Researcher: The target is pyocin activator protein PrtN, from Pseudomonadota.

Target sequence: MCPRPVDVCHSTALESYEVFEARLIRALGATVGGGGLSRALGYPTQDAFRKAHQRGRVPIATFEVRGRRGRFAMVVDIAAWLWRERDEHCRPSTTIRGGAP

Starting minibinder: PEVSEEEQEEMIRAFSEFLKKALKSPRYREYIPEAKRLFYAGLNNKEKYEAFMRLIRRMAAAQ

Predicted structure:
């Protein structure tokens, strides 16, 4: 199942990428794992995330950390992915920012 | 030689502090792509771990 960050369109329409990324780093830190990671990517459960990972469907790089359970991702990669998803889903053409809310 | 648990935890801490400084410093922000690349490579590669830590130390010393 591919995550869908639709809510990003409503909350970040006027932000720069740097401001958006900074907000995510403040909210999530440098790395995030477990339930925080699955939620950030839009999976309904950690099990859904694990299945997507096994099938090669997770859209960003993830890694394991020795002595910790589950998988982790860099928050800066989550920010970049969410920004791209916002751009592709909310602005499929070059005129959306100029013509629609 | 593999990167130890302690070394991975060290990198996580260092990356966290680096990112906190990058929120306030364009100089640190400029290096996020390089730091990220070295962090990811350094999780399982001792030479890349050392390169990551050298970058972190260089950034701290240059303030």

Modeller: All structures and binding outcomes here are computed predictions, and none is measured.

Researcher: The first variant combines Leu19Trp in binder helix 1 with Lys36Asn and Phe39Ile in helix 2. On the target, Leu19 contacts Ile25, Ala30 and Val76; Lys36 touches Met74 and forms a salt bridge with Asp77; and Phe39 meets Phe63 and Met74. What happens?

Modeller: Predicted binding is much weaker than for the starting design, with no reliable placement of the binder. Tryptophan may crowd its site while the other substitutions give up a charge pair and aromatic packing, but their effects can't be separated.

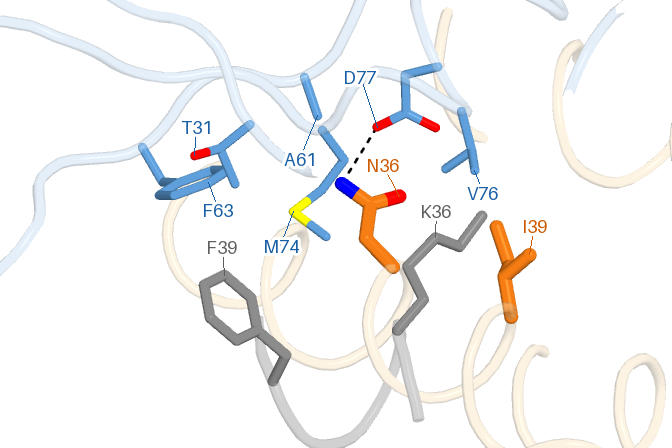
Lys36Asn and Phe39Ile, with old side chains gray and new ones orange, near target Phe63, Met74 and Asp77 in blue. These views use one predicted model apiece and draw its polar contacts as dashes; the discussion ignores those that don't recur across predictions.

Researcher: What about Gln8Lys with Ser16Glu, both in helix 1? Gln8 lies against target Arg66 and hydrogen-bonds to its backbone, while Ser16 grazes target Ala30.

Modeller: The modelled interaction gets far weaker, and its geometry is uncertain. Lysine may be repelled by Arg66, and glutamate may be poorly suited to the nonpolar Ala30.

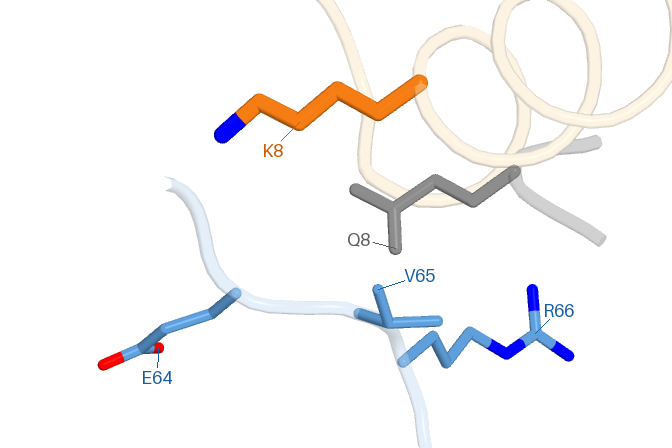
Gln8Lys beside target Glu64, Val65 and Arg66.

Researcher: Take Glu2His, Ser16His and Met59Leu. Glu2, in the opening loop, forms a salt bridge with target Arg66, Ser16 grazes target Ala30, and Met59 in helix 3 has no lasting target contact.

Modeller: Predicted binding is stronger, and this becomes the running best. His2 only brushes Arg66 and Leu59 stays off the interface, but His16 rests against target Gly29 and Ala30. Its ring plausibly covers surface that serine can't reach, though no substitution is isolated here.

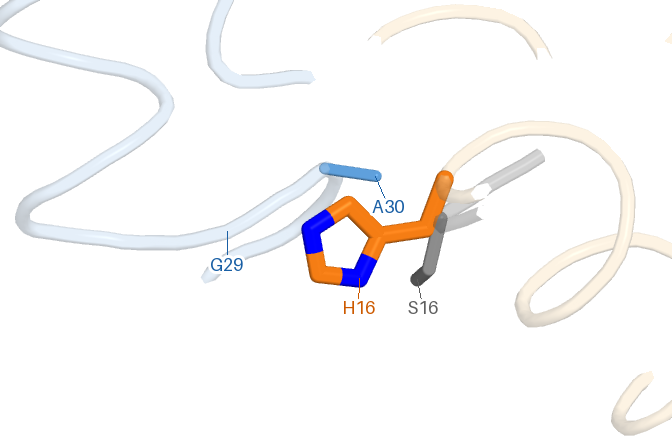
Ser16His beside target Gly29 and Ala30.

Researcher: And Leu19Ile alone, where leucine contacts target Ile25, Ala30 and Val76?

Modeller: Predicted binding is about the same, so the running best keeps leucine. Ile19 retains Ile25 and Ala30 but misses Val76. Binder Phe15 gains target Ala30, while binder His16 loses target Gly29. Either aliphatic side chain seems to suit this patch.

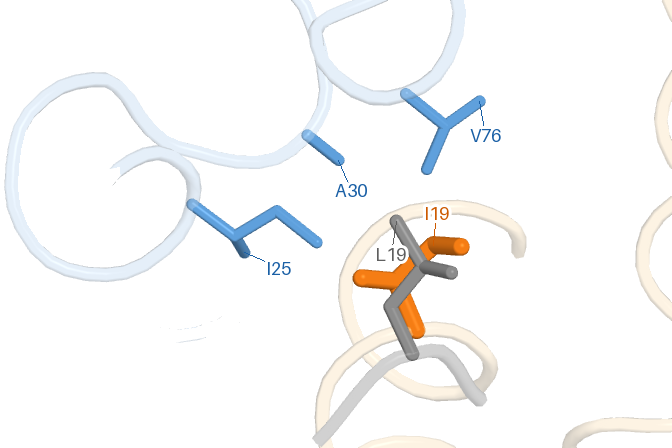
Leu19Ile with target Ile25, Ala30 and Val76.

Researcher: How about Ile12Val with Leu23Phe, both in helix 1? Ile12 touches target Val65, and Leu23 sits against Ala22 and Ile25 on a target helix.

Modeller: The modelled interaction gets much weaker, leaving no dependable contacts to read. Valine may fall short of Val65, or the phenyl ring may be too bulky against that helix.

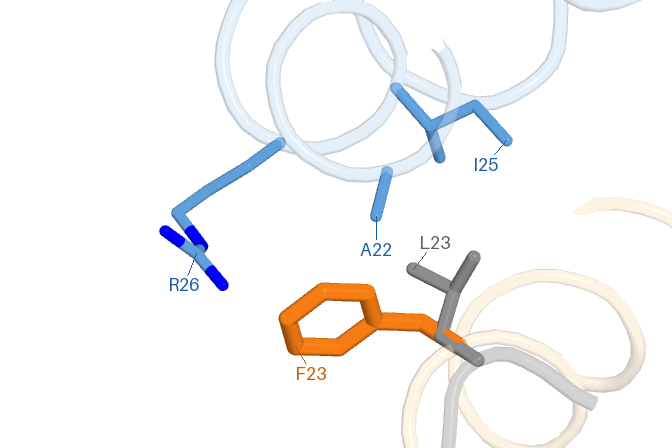
Leu23Phe near target Ala22, Ile25 and Arg26.

Researcher: What does Gln8Lys do by itself? In the running best, Gln8 touches target Val65 and Arg66 and hydrogen-bonds to the Arg66 backbone.

Modeller: It is enough to make predicted binding far weaker, with no clear bound arrangement. A neutral amide probably suits this loop, whereas lysine changes the hydrogen-bond geometry and brings positive charge toward target Arg66 and Arg68.

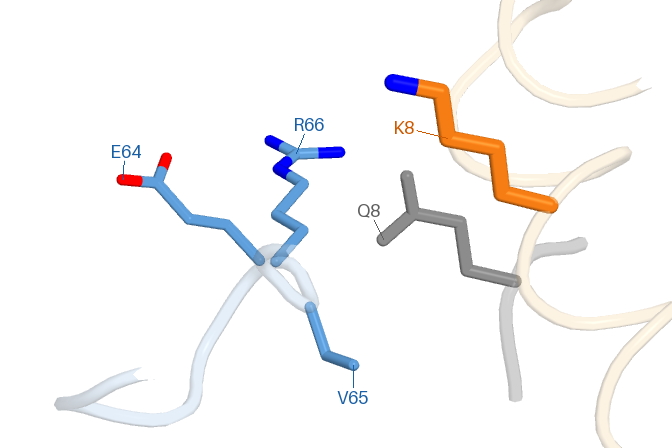
Gln8Lys alongside target Val65 and Arg66.

Researcher: Consider Phe15Tyr in helix 1, where the ring lies against target Met74.

Modeller: Predicted binding is much weaker, and the binder can't be placed with confidence. Tyrosine adds only a hydroxyl, so the likely problem is crowding, or burial of a polar group without a partner.

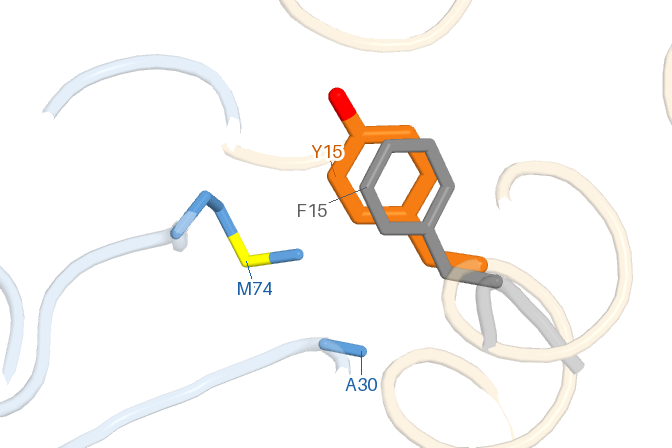
Phe15Tyr near target Ala30 and Met74.

Researcher: What about Ala41Leu? This helix 2 alanine has no persistent contact with the target.

Modeller: The modelled interaction gets stronger, and Leu41 joins the running best. It makes no steady contact either, but binder Phe15 gains target Ala30 and binder Phe39 gains target Thr31, while binder Tyr40 loses a hydrogen bond to target Asp77. Leucine may adjust how the binder's helices sit together, though the contacts don't establish that.

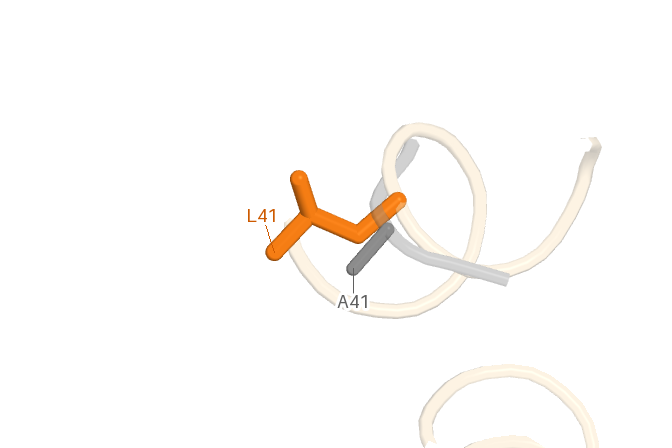
Ala41Leu, with no target residue near enough to draw.

Researcher: Suppose Leu19Ser comes with Leu23Val. Leu19 meets target Ile25, Ala30 and Val76, and Leu23 meets target Ala22 and Ile25.

Modeller: That makes predicted binding far weaker. Ser19 only skims Ile25 and Ala30, and binder Phe39 loses target Thr31, although Val23 keeps both partners and adds target Arg26. Lost hydrophobic cover at position 19 is a plausible cause, but the shorter valine may contribute.

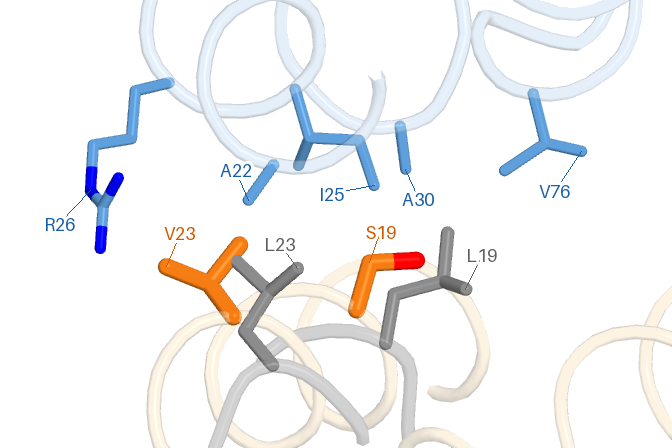
Leu19Ser and Leu23Val with target Ala22, Ile25, Arg26, Ala30 and Val76.

Researcher: And Gln8Lys, Leu23Arg and Lys36Ser together? On the target, Gln8 contacts Val65 and Arg66, Leu23 contacts Ala22 and Ile25, and Lys36 touches Met74 and Val76 while pairing with Asp77.

Modeller: The modelled interaction gets much weaker, with no trustworthy docking. Gln8Lys is already damaging alone in an earlier design. Placing charge on a nonpolar patch and removing the Asp77 salt bridge could add to the cost.

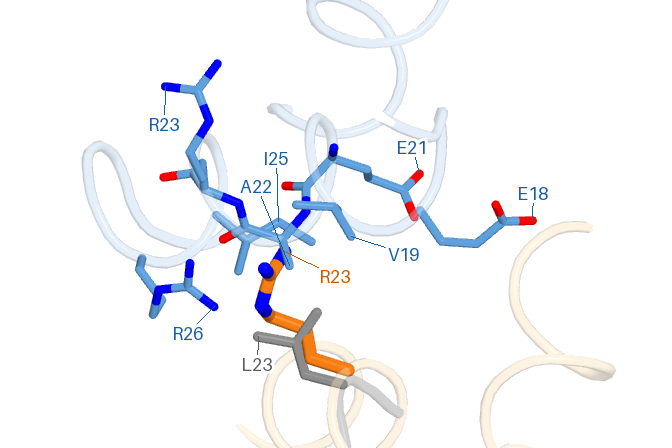
Leu23Arg, laid onto the earlier design's pose, near target Ala22, Ile25 and Arg26.

Researcher: What if Leu19Ile is paired with Lys20Met? Leu19 contacts target Ile25, Ala30 and Val76, while its helix 1 neighbour Lys20 has no stable target contact.

Modeller: Predicted binding is stronger, and both enter the running best. Ile19 keeps Ile25 and Ala30, and Met20 reaches target Ile25 and Gly29. Binder Phe15 gains target Thr31, while binder His16 loses Gly29. Since Leu19Ile alone changes little in an earlier design, methionine probably helps by extending the hydrophobic face, though it isn't tested alone.

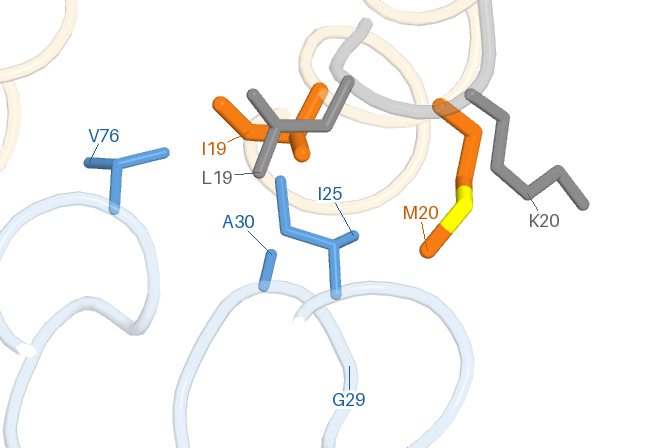
Leu19Ile and Lys20Met with target Ile25, Gly29, Ala30 and Val76.

Researcher: Take Leu23Val with Arg29Glu and Leu43Met, the latter two in helix 2. Leu23 touches target Ala22, Ile25 and Arg26. Arg29 lies against target Glu18 and forms a salt bridge with target Glu21, and Leu43 meets target Phe63.

Modeller: Predicted binding is far weaker, and the binder's position is unresolved. Glutamate facing two target glutamates suggests repulsion, but the reshaped hydrophobic side chains could also matter.

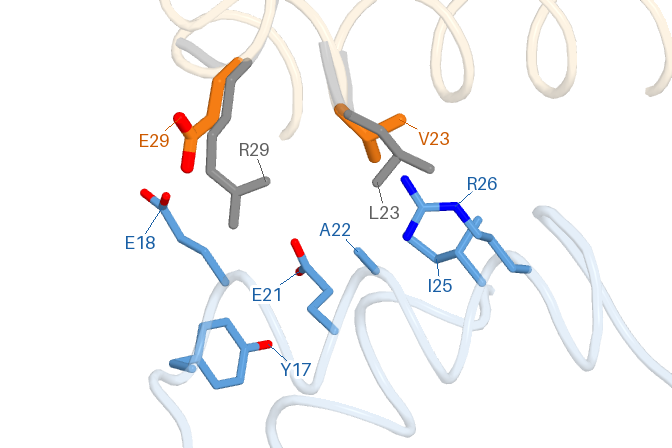
Leu23Val and Arg29Glu, laid onto the earlier design's pose, near target Glu18, Glu21, Ala22 and Ile25.

Researcher: How do Ser4Glu, Leu43Asp and Asn44Asp fare? Ser4 in the opening loop and Asn44 in helix 2 both brush target Arg66, and Leu43 rests on target Phe63.

Modeller: The modelled interaction gets much weaker. Glu4 and Asp44 still only graze Arg66. Asp43 makes a backbone hydrogen bond with it but gives up Phe63, and binder Phe39 loses target Thr31. The added acids apparently can't make up for lost nonpolar packing.

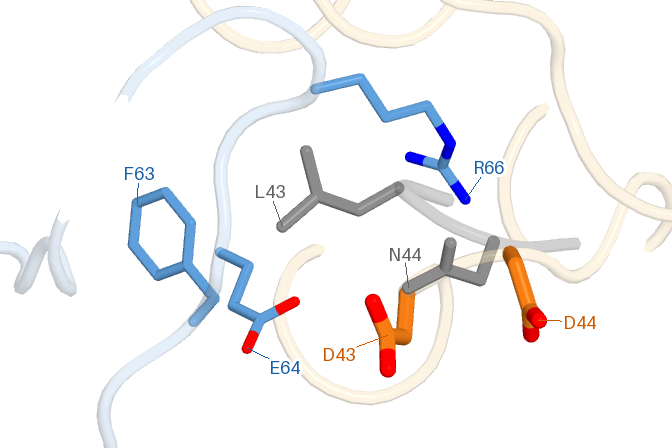
Leu43Asp and Asn44Asp beside target Phe63, Glu64 and Arg66.

Researcher: What about Phe15Glu with Tyr40Val? Phe15 contacts target Ala30, Thr31 and Met74, and Tyr40 in helix 2 contacts target Ala61, Phe63 and Met74.

Modeller: With this pair, predicted binding is far weaker. Glu15 keeps only Met74, Val40 keeps only Phe63, and binder Lys36 loses target Val76. This largely nonpolar surface seems to favor broad rings, although the loss can't be assigned to either substitution.

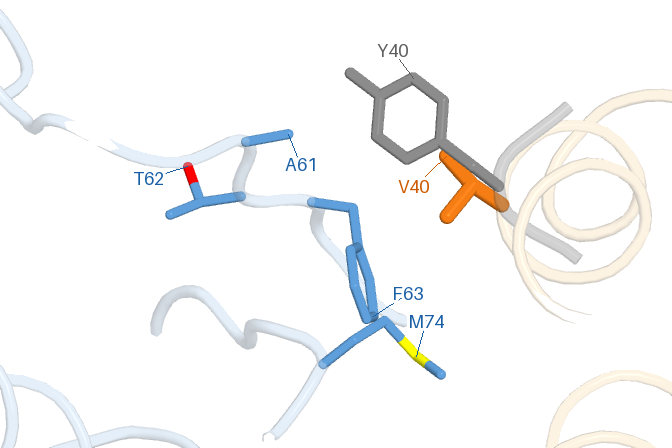
Tyr40Val near target Ala61, Phe63 and Met74.

Researcher: Consider Ile19Leu with Arg29Lys. Ile19 touches target Ile25 and Ala30, while Arg29 contacts target Glu18 and pairs with target Glu21.

Modeller: The modelled interaction gets much weaker. Leu19 regains target Val76, but Lys29 loses the salt bridge and hardly reaches Glu18. Binder Phe15 also loses target Thr31, and binder Met20 loses Ile25. Leucine and isoleucine perform alike earlier, which points to arginine's reach and forked tip, though leucine may fit less well beside Met20.

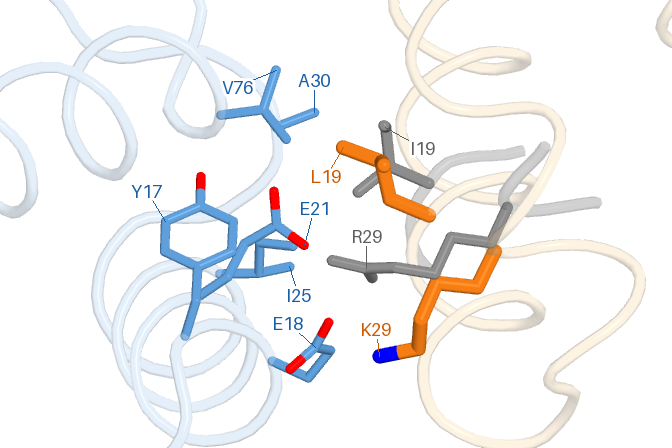
Ile19Leu and Arg29Lys with target Glu18, Glu21, Ile25, Ala30 and Val76.

Researcher: And Leu23Gly, where leucine lies against target Ala22, Ile25 and Arg26?

Modeller: Predicted binding is far weaker. Gly23 holds no lasting contact and binder Phe39 loses target Thr31, although binder Ile19 gains target Val76 and binder Tyr40 hydrogen-bonds to target Asp77. Glycine probably leaves the patch uncovered and may loosen helix 1.

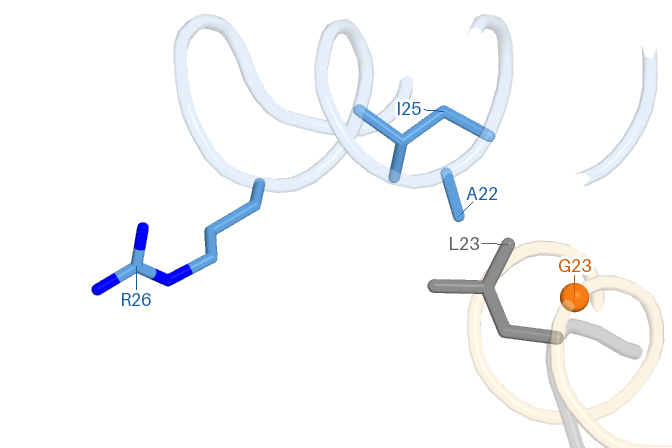
Leu23Gly beside target Ala22, Ile25 and Arg26.

Researcher: Which design is best overall?

Modeller: The one carrying Glu2His, Ser16His, Leu19Ile, Lys20Met, Ala41Leu and Met59Leu. Its predicted binding is much stronger than the starting design's, and its interface is modelled with confidence.

Final sequence: PHVSEEEQEEMIRAFHEFIMKALKSPRYREYIPEAKRLFYLGLNNKEKYEAFMRLIRRLAAAQ

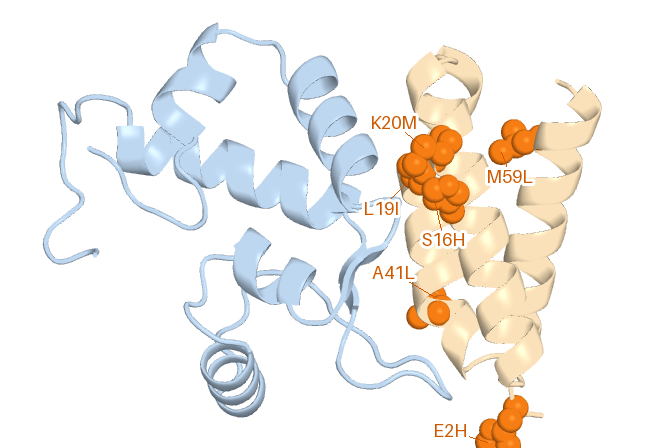
The final complex, with the target pale blue, the binder pale orange and side chains that differ from the start as orange spheres.

Researcher: So what does this target want from a binder?

Modeller: The predictions favor a broad hydrophobic face with specific polar partners around it. In binder helix 1, that means Ile12 against target Val65, phenylalanine at 15 against target Ala30, Thr31 and Met74, and medium-sized nonpolar side chains at 19, 20 and 23 around target Ile25. In helix 2, Phe39, Tyr40 and Leu43 cover target Phe63, with both rings reaching Met74. Leucine is favored over alanine at 41 despite making no steady contact.

Among polar residues, the predictions favor binder Gln8 at the target's Arg66 backbone, Arg29 by target Glu21 and Lys36 by target Asp77, though evidence for the last two comes only from combined substitutions. Binder Val3 and Glu5 also contact Arg66, and Glu9 pairs with target Arg68, but these are never varied.

The clearest things to avoid in the binder are lysine at 8, tyrosine at 15 and glycine at 23. Combined variants also argue against shrinking the hydrophobic face or putting charge into it, and against assuming that lysine can replace arginine at 29.